# Meeting an Arginine-Rich Helical Surface: Side Chains at a Minibinder Interface

The target is a cysteine-rich CPCC domain-containing protein from Ferrimonas balearica, and the sequence below may be one domain of it. The site poses a mixed chemical problem. Its helices present a greasy strip that includes I103, M106, A107, Y109, F110 and A113. Around that strip stand many arginines, among them R81, R82, R99, R102, R118 and R122, with one acid, E114, in their midst. A binder has to fill the strip with nonpolar side chains, answer the positive charge at its edges, and still offer something to E114.

Every structure and every outcome described here came from a structure prediction model; none was measured in an experiment.

Target sequence: MSIDWFIRYCSQASREKPWARYRDRYLCPCCHMPTLTERARYEICLICFWEDDGQDSDDANEVRGGPNHDYSLSEARANFRRHQTMYRPSDHHHFKRERAARIQKMAVYFAFAEAMRRDDERLWAVALAATEAYYRQR

The binder was a minibinder of 79 residues. It met the target mainly through helix 3, helix 4 and the loop between them.

Starting design: MLTKKELALVISLLDSKITKEEAKEDLKKIVKEENLNEDEARKFLYYAVAEALNEKDLIDFDVMEKGVEFISEIIEELK

## Helix 3 facing E114

The first mutant carried R42V. R42, on the binder's helix 3, formed a salt bridge with the target's E114 and lay against L123, although it also sat near the like charge of R118. The mutant was a far poorer predicted binder, and the starting design remained the best design so far. The model no longer placed the binder with confidence, so V42 had no contacts that could be trusted. Valine is nonpolar and cannot pair with an acid, which probably left E114 unanswered.

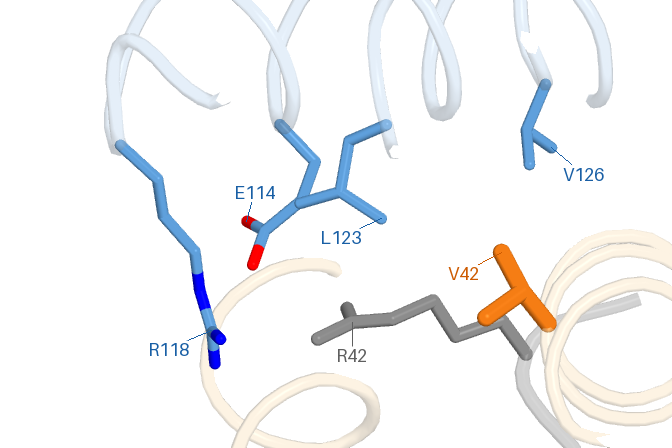
Close-up of R42V, with the old side chain in gray, the new one in orange and target residues E114, R118, L123 and V126 in blue. In every panel, a dashed line is a polar contact in that particular model; the description keeps to bonds found in a majority of the models.

The next mutant, again built on the starting design, carried Y46I. Y46 lay one helical turn along from R42, where it packed among the target's A107, F110, A111 and E114 and also hydrogen-bonded to E114. Predicted affinity fell sharply, and the mutation was not kept. No reliable position for the binder came out of the model. Isoleucine is greasy enough for the alanines and F110, but it has neither an aromatic ring nor a hydroxyl, so the lost hydrogen bond to E114 is a likely part of the cost.

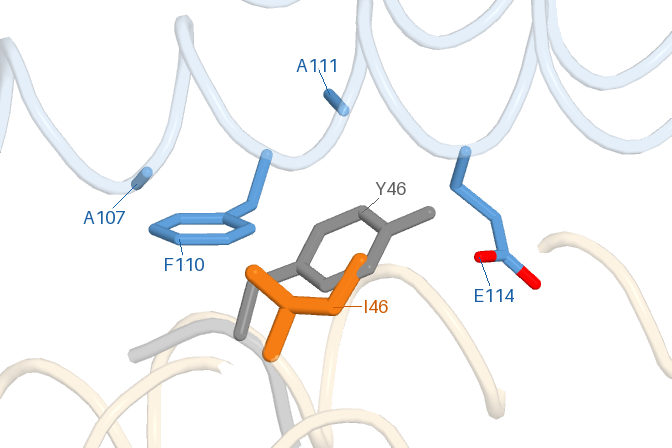
Close-up of Y46I with target residues A107, F110, A111 and E114.

R42K returned to the salt bridge with E114, this time replacing one positive side chain with another. The mutant came out far behind in the prediction, and the starting design stayed in place. Here too the modelled complex was too uncertain to read contacts from. Since lysine keeps the charge, charge alone seems not to have been enough; arginine's larger head group may have mattered as well.

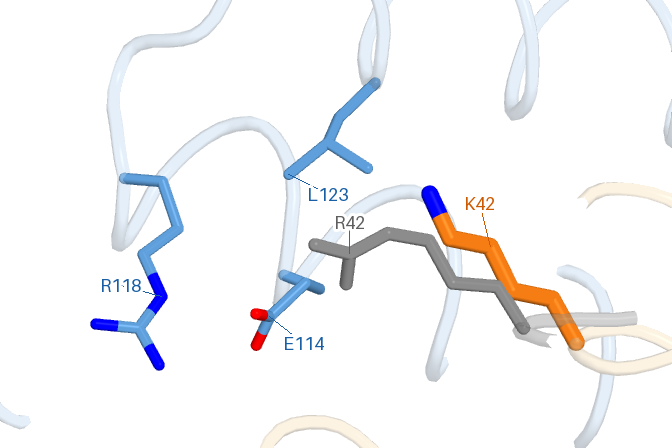
Close-up of R42K with target residues E114, R118 and L123.

## The loop and the helices on either side

I59L moved to the loop between helices 3 and 4. I59 touched the target's Q84, R102 and M106. The mutant was expected to reduce affinity, by a plain margin rather than a large one, and was set aside. L59 still met R102 and M106, and its backbone hydrogen-bonded to Q84. Elsewhere, though, A50 lost its contacts with I103 and M106, and F61 lost its backbone pairing with R81. Leucine is as large as isoleucine but branches farther from the backbone, and that change of shape may have disturbed the neighbours.

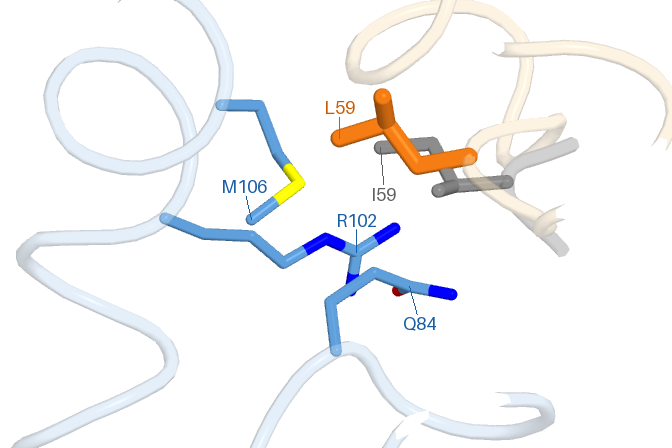
Close-up of I59L with target residues Q84, R102 and M106.

V68E, made on the starting design, changed a helix 4 residue that nestled against the target's F110 and A113. It was a far poorer predicted binder, and V68 stayed. The model gave no dependable arrangement for the mutant. A likely reason is polarity: glutamate brings a charge to a spot lined by nonpolar side chains, where shedding water is costly.

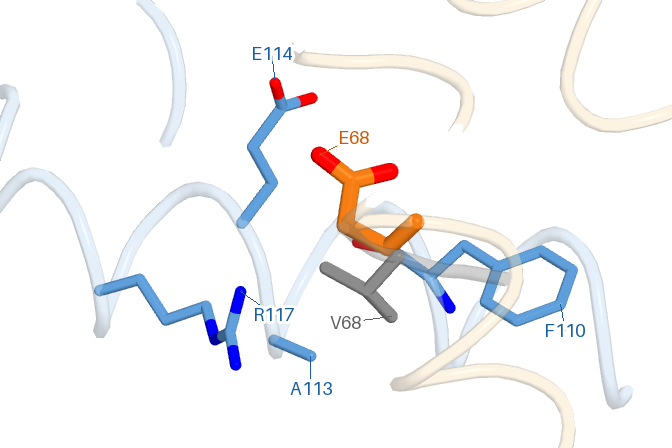
Close-up of V68E, the mutant laid onto the earlier design's pose, with target residues F110, A113, E114 and R117.

E38Q altered a residue near the beginning of the interface on helix 3. In the starting design, E38 had no steady contact with the target. Even so, predicted affinity fell by a large amount, and the mutation was dropped. The complex could not be modelled with confidence, and the earlier contacts do not explain why. One possibility is that the lost negative charge had helped the binder face a surface rich in arginine.

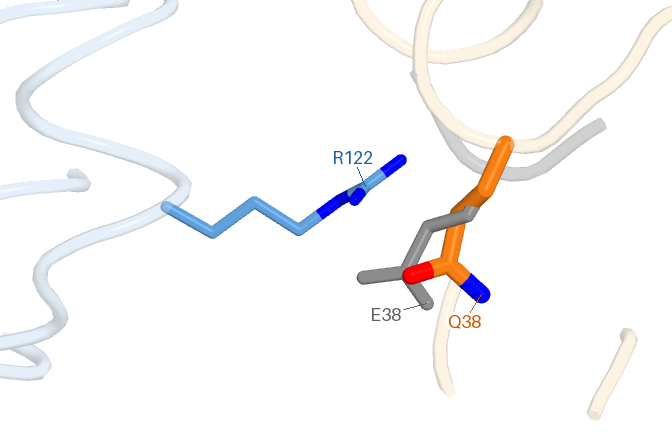
Close-up of E38Q with target residue R122.

E65N changed a helix 4 residue that made only marginal contact with the target's Y109. The mutant ended far behind the starting design in the prediction, so E65 was retained. No trustworthy contacts emerged for N65. So slight a contact cannot account for so large a drop. Asparagine is shorter than glutamate and uncharged, and the missing negative charge may again have counted.

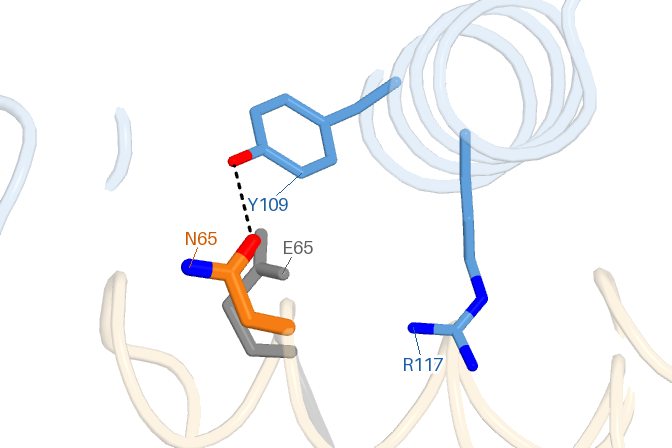
Close-up of E65N with target residues Y109 and R117.

M64Y was tried one position back on helix 4. M64 reached Q84, M106 and Y109 on the target. This mutation, too, was expected to reduce affinity greatly, and the starting design was still the best design so far. The model could not settle on a position for the binder. Tyrosine is bulkier and more rigid than methionine, so it may not have fitted a space that a flexible chain had filled.

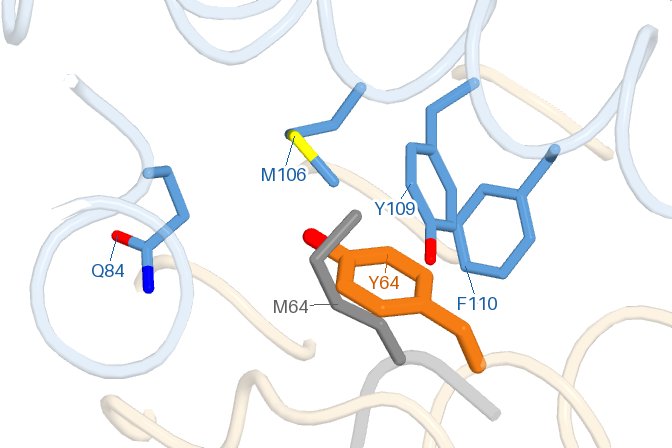
Close-up of M64Y with target residues Q84, M106, Y109 and F110.

## Along helix 3

Y47W enlarged an aromatic side chain that rested on the target's I103 and A107. The mutant was a much poorer predicted binder, and Y47 was kept. Its modelled pose was not reliable enough to show what W47 touched. Both residues are aromatic, so the likelier problem is size: tryptophan's double ring may have been too large for the space beside I103 and A107.

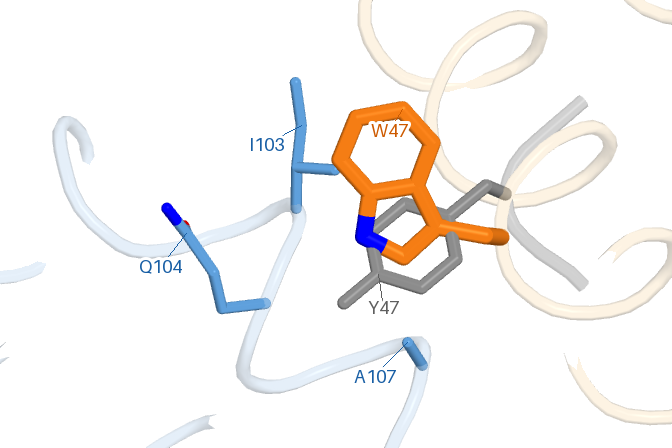
Close-up of Y47W with target residues I103, Q104 and A107.

N54Q lengthened a side chain near the end of helix 3. N54 hydrogen-bonded to the target's R102 and packed against I103. The mutant came out behind in the prediction, plainly but not drastically, and was not carried forward. Q54 kept both of those contacts and added packing on R102, while V68 gained a contact with E114. The contacts therefore do not explain the loss. A longer, more flexible side chain may pay more to be held still, but that is only a guess.

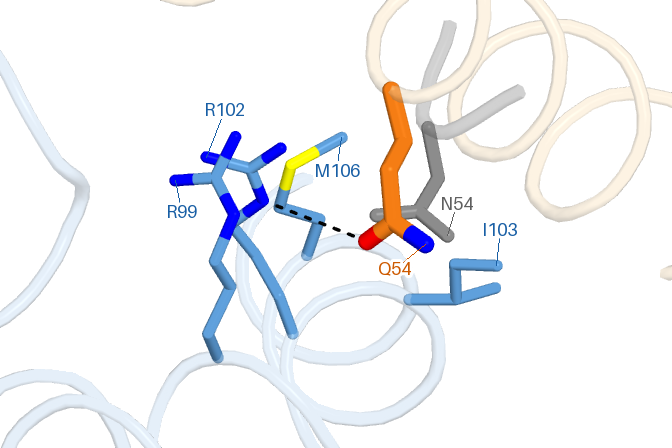
Close-up of N54Q with target residues R99, R102, I103 and M106.

R42Q came back to the partner of E114 and the neighbour of L123, again on the starting design. Predicted affinity dropped heavily, and R42 stayed. As with valine and lysine, the model lost confidence in how the binder sat. Glutamine is polar but neutral, so it could not have restored the salt bridge.

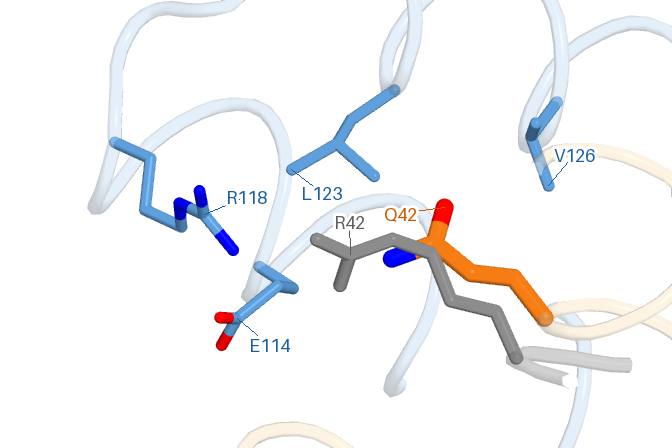
Close-up of R42Q with target residues E114, R118, L123 and V126.

## The start of helix 4 and its surroundings

F61I changed a residue at the start of helix 4. F61 paired backbone to backbone with the target's R81 and packed on that same arginine. The mutant was a better predicted binder by a plain margin, and it became the best design so far. I61 kept the backbone pairing and the packing on R81 and added a contact with Y109, while the neighbouring D62 gained a salt bridge with R81. The smaller, nonaromatic side chain may simply have suited this edge better.

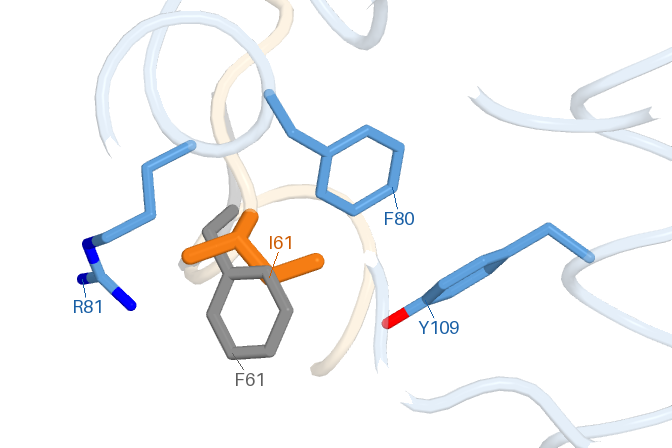
Close-up of F61I with target residues F80, R81 and Y109.

R42H was made on this new best design, which carried I61. R42 still bridged to E114 and touched L123, with the like charges of R118 and R122 close by. The mutant was a far poorer predicted binder, and the design with I61 was kept. The model offered no confident view of H42. Histidine is shorter than arginine and mostly uncharged at neutral pH, so it would probably have made a weak partner for E114.

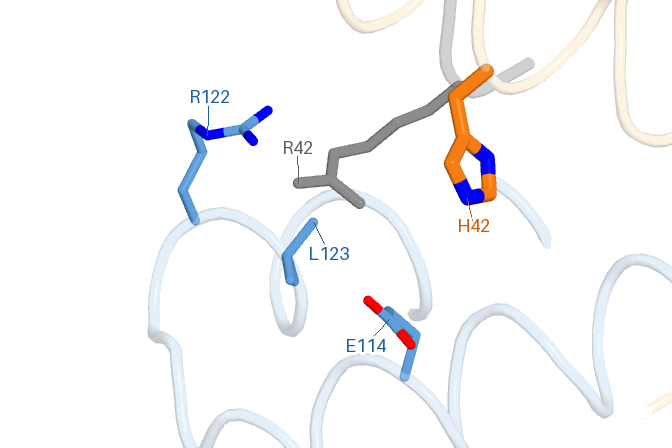
Close-up of R42H with target residues E114, R122 and L123.

E65Q, also made on the design with I61, tested a residue that now hydrogen-bonded to Y109. The mutant was expected to reduce affinity by a large amount, and E65 remained. No dependable contacts could be read for Q65. Glutamine has nearly the same size as glutamate and can still hydrogen-bond, so the lost negative charge is the more likely reason, as it may have been for E65N.

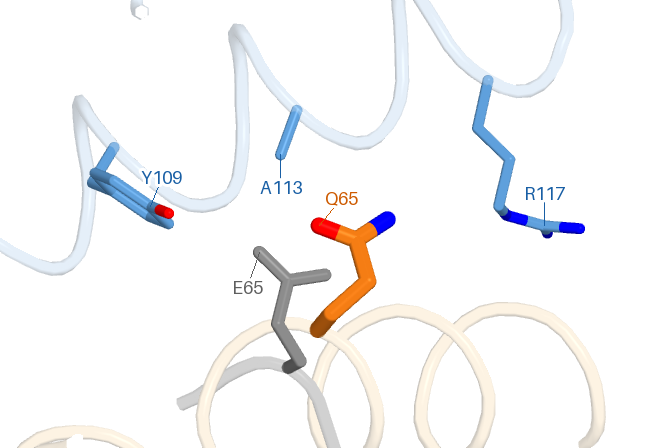
Close-up of E65Q with target residues Y109, A113 and R117.

## The loop and the end of helix 3

I59V trimmed the loop residue in the design with I61. I59 packed on Q84, R102 and M106, and its backbone hydrogen-bonded to Q84. The mutant came out far ahead in the prediction and became the best design so far, now carrying both I61 and V59. V59 held all of those contacts and added H83. Three contacts disappeared elsewhere: A50 with I103, D62 with R81 and E65 with Y109. The contact list alone does not explain so large a gain. Valine is smaller than isoleucine but, unlike leucine, still branches next to the backbone, which may have allowed a closer fit.

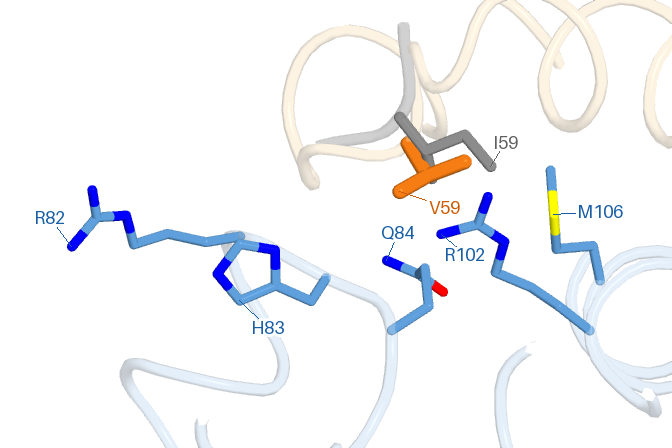
Close-up of I59V with target residues R82, H83, Q84, R102 and M106.

D60E lengthened the acidic side chain next to V59. D60 only grazed the target's R81, R82 and Q84. Predicted affinity was essentially unchanged, and the design with I61 and V59 was kept. E60 still brushed R81 and R82 but not Q84. N54 gained packing on M106 and I61 on F80, while L53 lost M106. The negative charge was preserved, which fits the small effect.

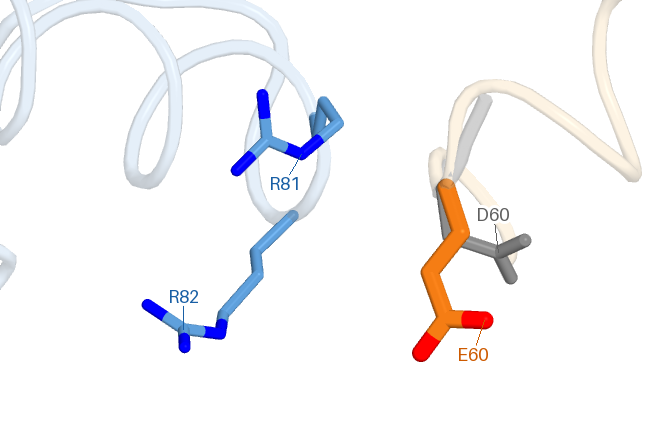
Close-up of D60E with target residues R81 and R82.

N54D, on the same best design, gave a charge to the residue that hydrogen-bonded to R102 and packed on I103. The mutant was about level in the prediction, so N54 was retained. D54 formed a salt bridge with R102 and kept I103; A50 regained I103, but L53 lost M106. The added charge pairing may have been offset by the cost of stripping water from the aspartate.

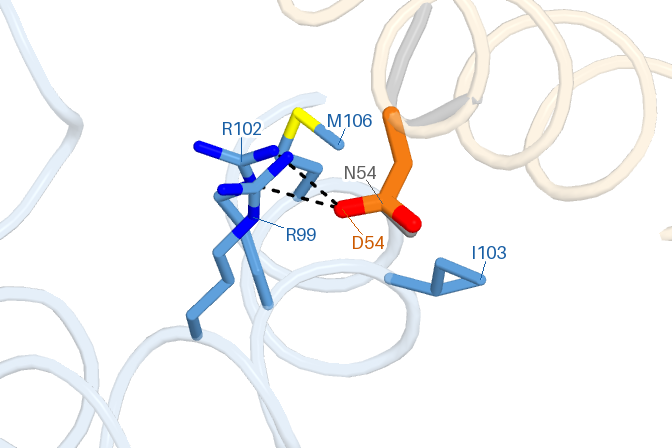
Close-up of N54D with target residues R99, R102, I103 and M106.

## The complete interface

The overall best was the design carrying F61I and I59V, a far better predicted binder than the starting design. In its modelled complex, E38 had joined D39 in a salt bridge with R122.

Final design: MLTKKELALVISLLDSKITKEEAKEDLKKIVKEENLNEDEARKFLYYAVAEALNEKDLVDIDVMEKGVEFISEIIEELK

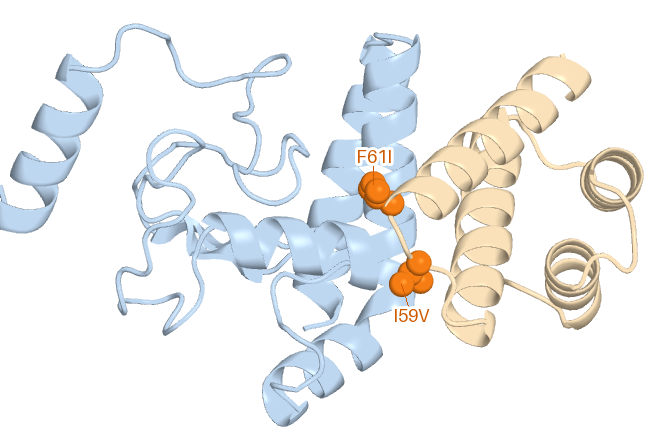
The whole final complex, with the target in pale blue, the binder in pale orange, and the side chains that differ from the start as orange spheres.

## What this target wants from a binder

The predictions favor a binder that carries arginine at position 42, opposite E114. Valine, lysine, glutamine and histidine all fell far behind there, so neither positive charge nor polarity alone appeared sufficient. Beside it, tyrosine at 46 was favored over isoleucine, and tyrosine at 47 over the larger tryptophan.

Along the greasy strip, the predictions favor methionine at 64 over tyrosine and valine at 68 over glutamate. Bulky aromatics and buried charge are the things to avoid at those respective positions. At 61, isoleucine was favored over phenylalanine. At 59, the preference ran from valine to isoleucine to leucine, so a compact side chain branched next to the backbone looks most suitable.

Facing the arginines, acids at 38 and 65 were favored over their neutral relatives, though the contacts explain this only in part. Position 60 tolerated either acid. At 54, asparagine and aspartate were about equal, while the longer glutamine was less favored. D39, D57 and E76 also formed modelled salt bridges with target arginines, but they were never varied, so their importance remains an inference.